A binder for this site on a class I SAM-dependent methyltransferase from Paenibacillus has to cover charged and greasy groups side by side. Arginines project from the target's strands, a neighbouring helix offers methionine, leucine, proline and glutamate, and the backbone presents hydrogen-bonding groups of its own. All structures and binding effects described here are predicted by computation, with none measured in the laboratory.

Target sequence: MQHYYSRRAREYESVYDRDDPVRLKELADLEQDMRDALRGRSVLEIACGTGYWTERAARSADRITATDLTPEALEIAMTKPLPPGKVRFRQADAYEPALIPGTFDAGLANFWLSHVPKLRLPEFLQRLHDRLGSGAVVFMADNMYVDGVGGELVRRTGEQDTYKLRTLSDGTRFEVLKNYYTADELIGLFTPYASELRVQAATCFWWATYRIA

Starting binder, a 69-residue helical minibinder: SILEEIMSDLAAVLQKFQDGDKSQSTRDEAHLDYLEMKINYPQASEEEQKRLRDEARRLTETYKRLGIN

At the start, the binder's first helix lies against the target's R63, G85, R88 and R90. Its second helix meets the target's helical P71, L74, E75 and M78 and reaches across to R88 and F89. Each trial mutates the parent sequence, meaning the best binder so far, and is compared with it.

In trial 1, E5L/Q43M is expected to be a weaker binder. The parent's E5 forms a salt bridge with target R63, while its Q43 only grazes target P84. Leucine cannot make that bridge, but the variant has no reliable placement on the target, and neither mutation can be blamed alone.

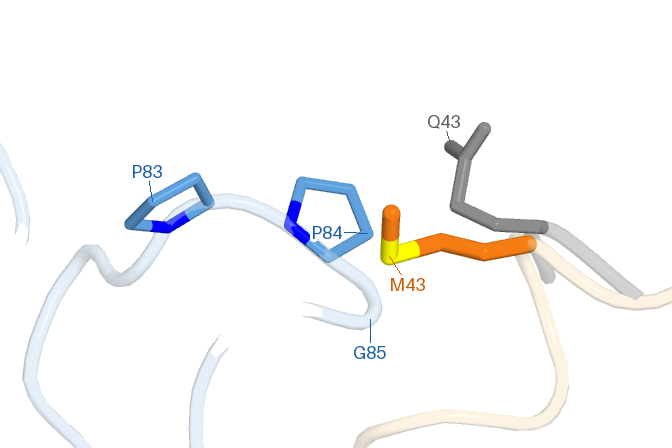
Q43M overlaid on the parent's pose near target P83, P84 and G85, with the old side chain gray, the new one orange and target residues blue. The close-ups each come from a single predicted structure, whose polar contacts are dashed; a bond that most other predictions lack is treated as absent in the text.

Trial 2, D28I/E36R, is far inferior by the score, and its binding mode is uncertain. The parent's D28 rests against target P71. Its E36 touches target M78, pairs with R88 and hydrogen-bonds to the F89 backbone. An arginine there would face another positive charge, a plausible cause, though D28I may contribute.

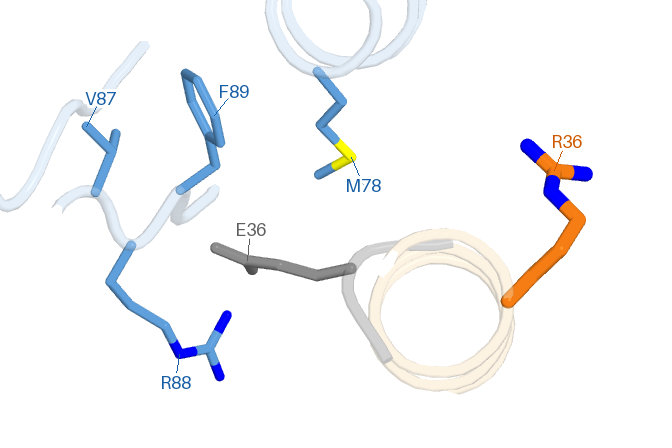
E36R overlaid on the parent's pose beside target M78, R88 and F89.

M37F/T62Y, in trial 3, is expected to be a much stronger binder and becomes the parent sequence. The positions lie in the binder's second and third helices, and neither keeps contact with the target before or after. Contacts therefore do not explain the gain, although the aromatic rings may stabilize the binder's own fold.

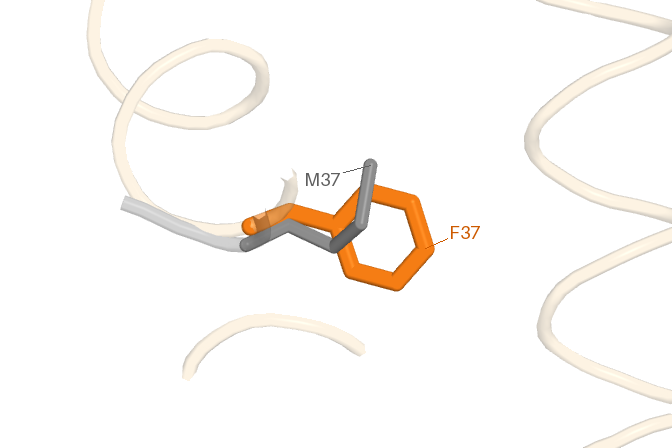
M37F, with no target residue near enough to be drawn.

Trial 4 makes I6V/E36K, which is expected to bind much more weakly. No dependable pose emerges. Valine shortens a binder side chain that leans on target R88, and lysine reverses the charge facing that same arginine, so repulsion and lost packing are both possible.

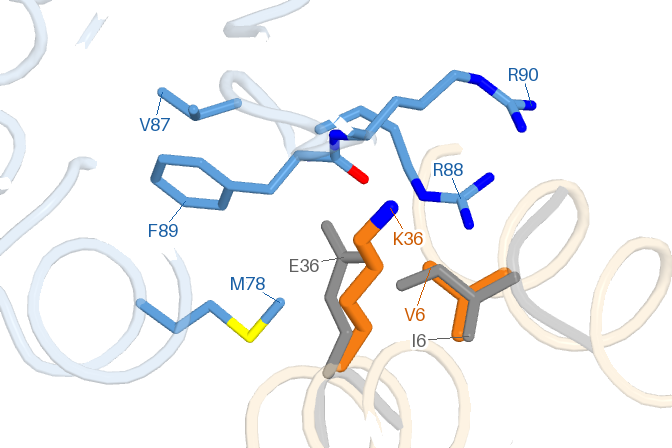
I6V/E36K overlaid on the parent's pose near target M78, R88, F89 and R90.

E5W, in trial 5, is inferior by the score. The tryptophan lies against target R88 and P101, but the salt bridge to target R63 is gone. The added surface apparently fails to make up for the lost acid.

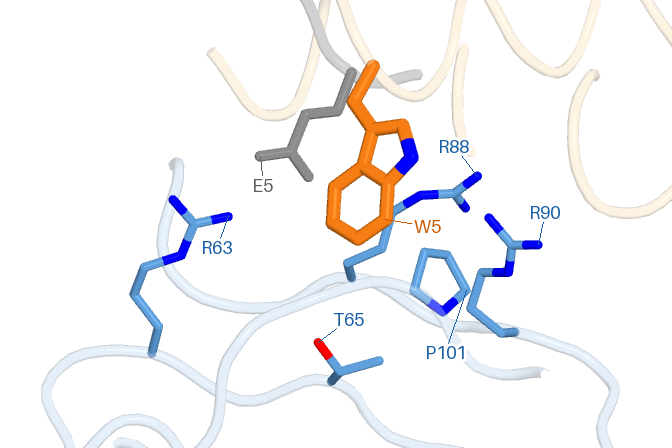
E5W with target R63, R88 and P101.

With I2F, trial 6 yields what is expected to be a stronger binder, and the mutation is carried forward. Isoleucine touches target G85 and R88, whereas phenylalanine also covers K86 and V87, suggesting that a flat ring suits this junction of loop and strand. Binder E5 gains a salt bridge to target R88, while binder D33 loses one and binder E36 loses its packing against target F89.

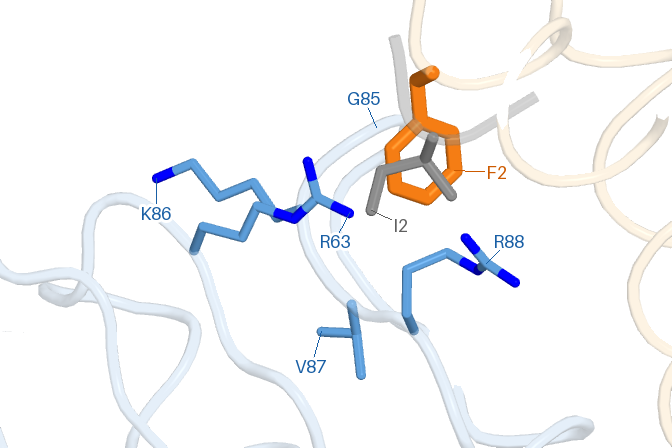
I2F against target G85, K86, V87 and R88.

Trial 7, D28N/R51E, is about level by the score and is not kept. Binder N28 meets target P71 just as aspartate does, so that contact seems not to need a charge. Position 51, in the binder's third helix, has no lasting target contact either way. The bridge from binder E5 to target R88 is lost.

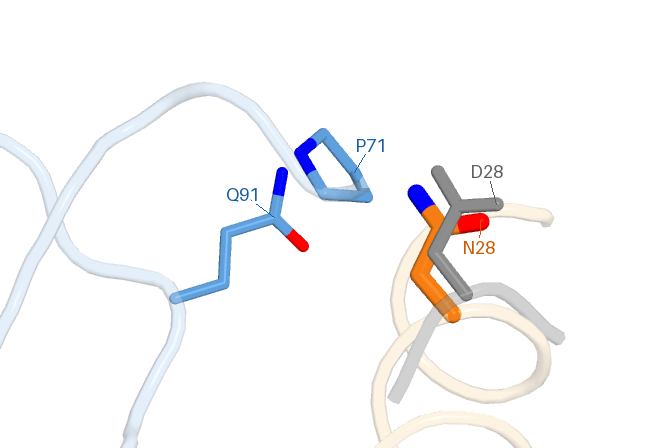
D28N near target P71 and Q91.

For E5T, in trial 8, the expectation is weaker binding. The parent's glutamate bridges to both R63 and R88 of the target, while the short, neutral threonine only brushes R88.

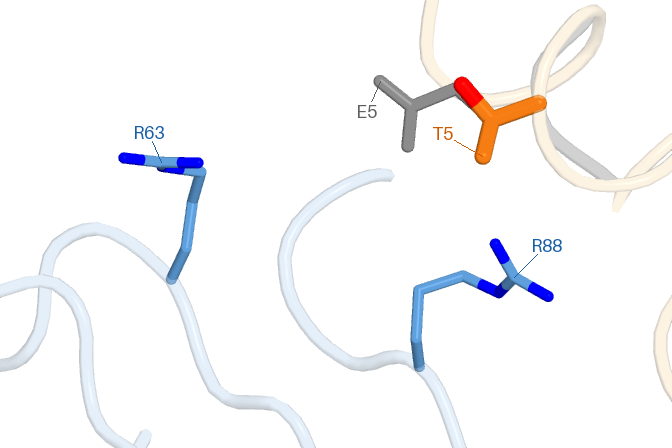
E5T beside target R63 and R88.

Trial 9 combines E5D/E36A and is inferior by the score. Binder D5 makes neither of the glutamate's bridges and hardly reaches target R88. Binder A36 gives up the R88 bridge and the F89 backbone bond, only skimming target M78 and R88. Binder D33 regains its bridge to R88, but binder F2 and L32 lose touch with target K86 and P71, respectively.

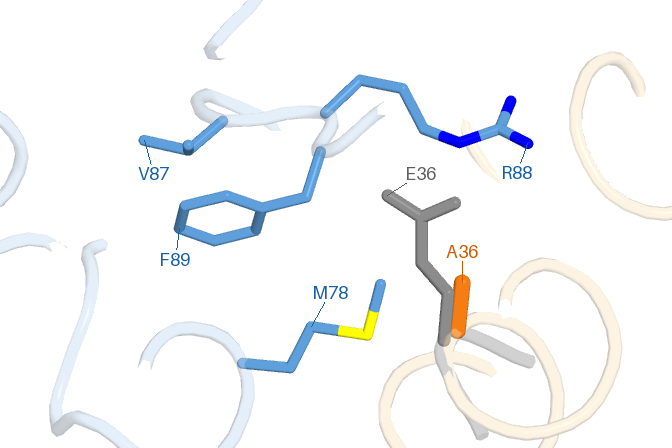
E36A facing target M78, R88 and F89.

F2W, in trial 10, is expected to be a much weaker binder. Tryptophan keeps the phenylalanine's contacts and adds target R63, yet the hydrogen bond from binder E36 to the target's F89 backbone disappears. The larger ring may nudge the binder out of position, so touching more residues need not help.

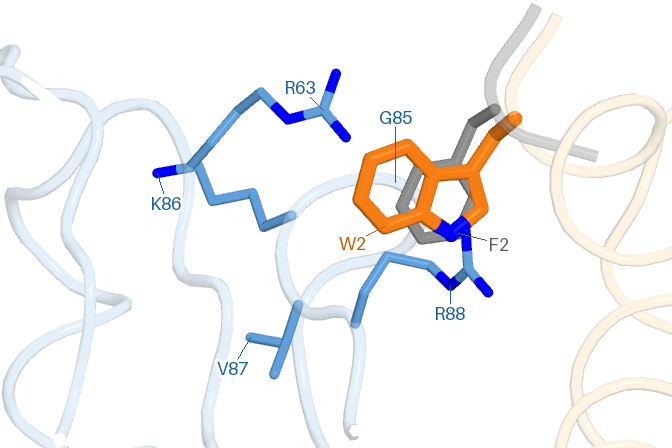
F2W among target R63, G85, K86, V87 and R88.

In trial 11, L32R/E36R is far inferior by the score, with no trustworthy model of the complex. The parent's L32 sits in a nonpolar patch formed by target P71, L74 and M78, an unlikely home for a charge. Position 36 again brings a positive group toward target R88, and the two effects cannot be separated.

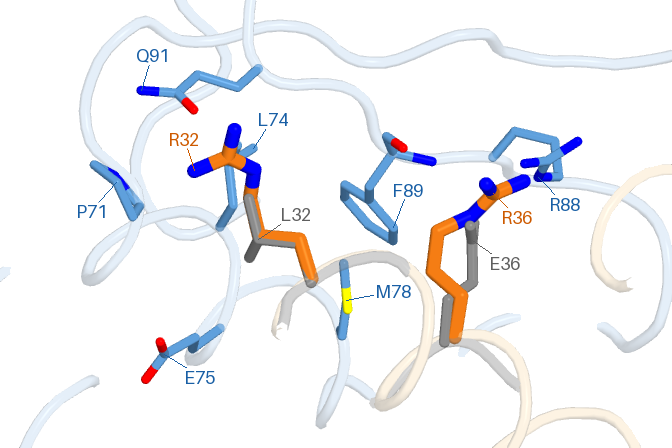
L32R/E36R overlaid on the parent's pose near target P71, L74, M78 and R88.

Trial 12 introduces L35V, for which much weaker binding is expected. Leucine spans target E75 and M78, but valine reaches only M78, and binder F2 loses contact with target K86. Shorter reach is a likely cause, perhaps compounded by valine's poorer fit in a helix.

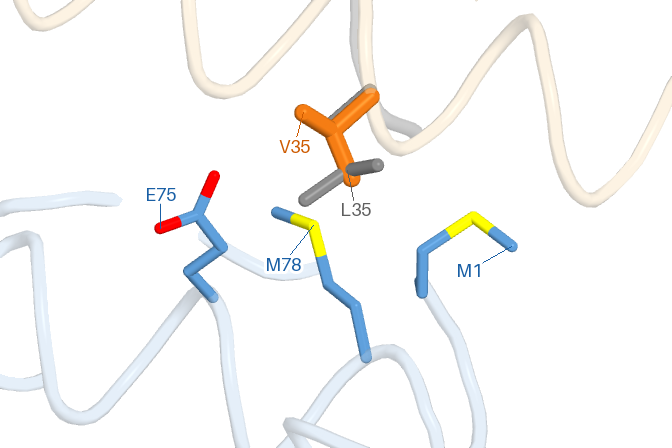
L35V next to target E75 and M78.

By the score, D9E in trial 13 is inferior. Aspartate forms salt bridges with target R88 and R90, whereas glutamate keeps only the one to R90. The charge is unchanged, so the extra methylene probably misplaces the carboxylate.

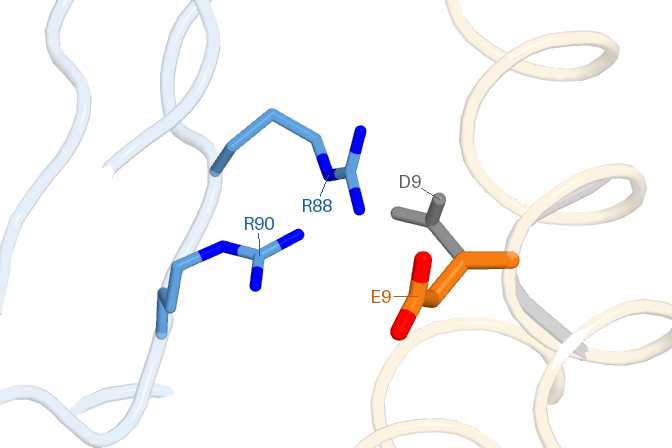
D9E with target R88 and R90.

Trial 14, F2Q, is expected to be a much weaker binder, and the model cannot place it with confidence. A flexible polar amide presumably cannot replace the ring that covers target G85 through R88.

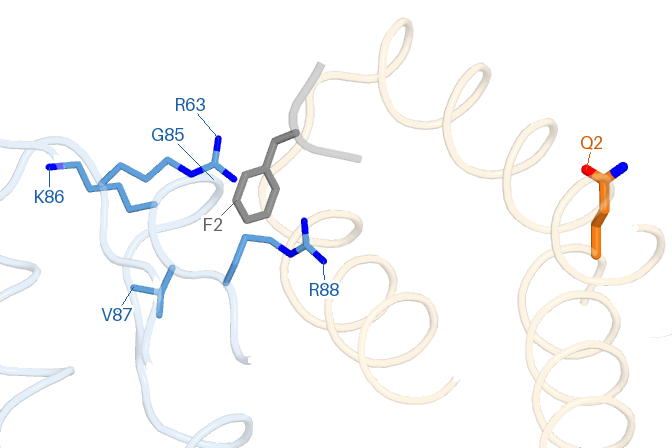
F2Q overlaid on the parent's pose along target G85, K86, V87 and R88.

I6E/L32H, in trial 15, is far inferior by the score and has no well-defined pose. It makes polar both the binder side chain resting on target R88 and the one nestled among target P71, L74 and M78. A new acid near the arginine does not rescue the pair, though either mutation could be responsible.

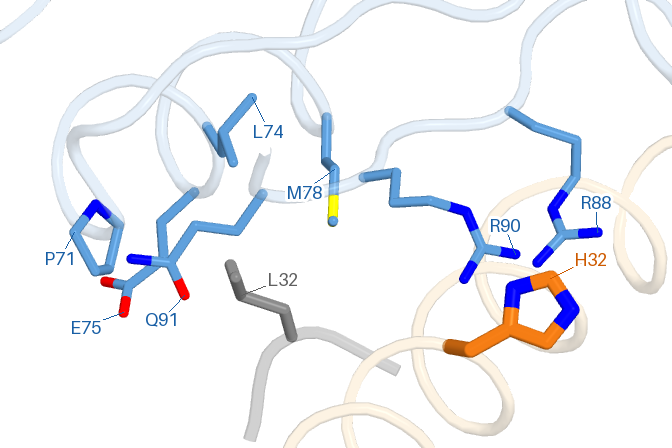
L32H overlaid on the parent's pose near target P71, L74 and M78.

Trial 16 makes E5D/E36Q, which is expected to be a stronger binder and becomes the parent sequence. Binder Q36 gives up the salt bridge to target R88, but keeps the M78 contact and F89 backbone bond and now lies against F89 as well. As in trial 9, binder D5 scarcely meets R88, binder D33 bridges to it, and binder F2 loses target K86. The two variants differ only at position 36, so glutamine is favored over alanine there, probably for its reach and hydrogen bond. The separate effect of E5D is unknown.

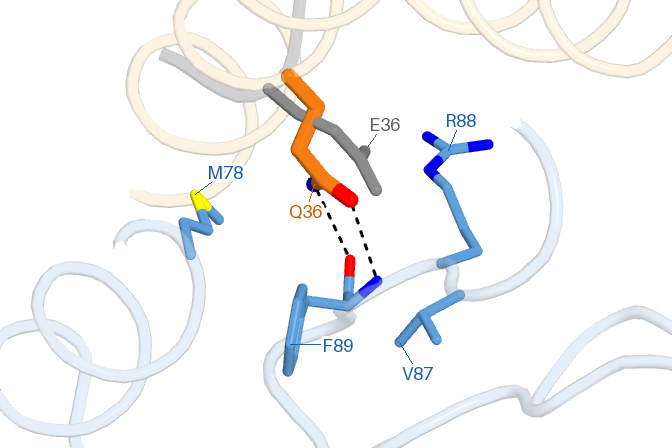
E36Q beside target M78, R88 and F89.

The best design overall is I2F/E5D/M37F/E36Q/T62Y. It has a confidently modelled interface and is expected to be a much stronger binder than the starting sequence.

Final binder: SFLEDIMSDLAAVLQKFQDGDKSQSTRDEAHLDYLQFKINYPQASEEEQKRLRDEARRLTEYYKRLGIN

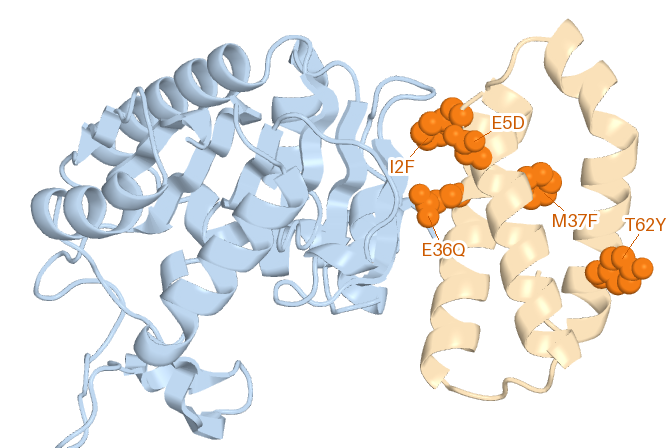
The final complex, with the target pale blue, the binder pale orange and side chains that differ from the start shown as orange spheres.

The predictions favor phenylalanine at binder position 2, over the target's loop and strand, ahead of isoleucine and well ahead of tryptophan or glutamine. They favor leucine at 35, within a nonpolar face where binder L32, L35 and I39 surround target M78. Around target R88, the best design uses binder I6 for packing and D9 and D33 for salt bridges, with D9 also reaching target R90. Position 5 does best as an acid, although its bridge to target R63 is dispensable in the final design.

Binder position 36 appears to need a side chain that can hydrogen-bond to the target's F89 backbone, and a neutral amide serves. Binder H31 supplies a hydrogen bond to target E75 but is never varied. Away from the interface, the predictions favor keeping F37 and Y62 as a pair. They argue against positive charge at 36 and polar replacements at 6 and 32, though each of those is seen only alongside another mutation.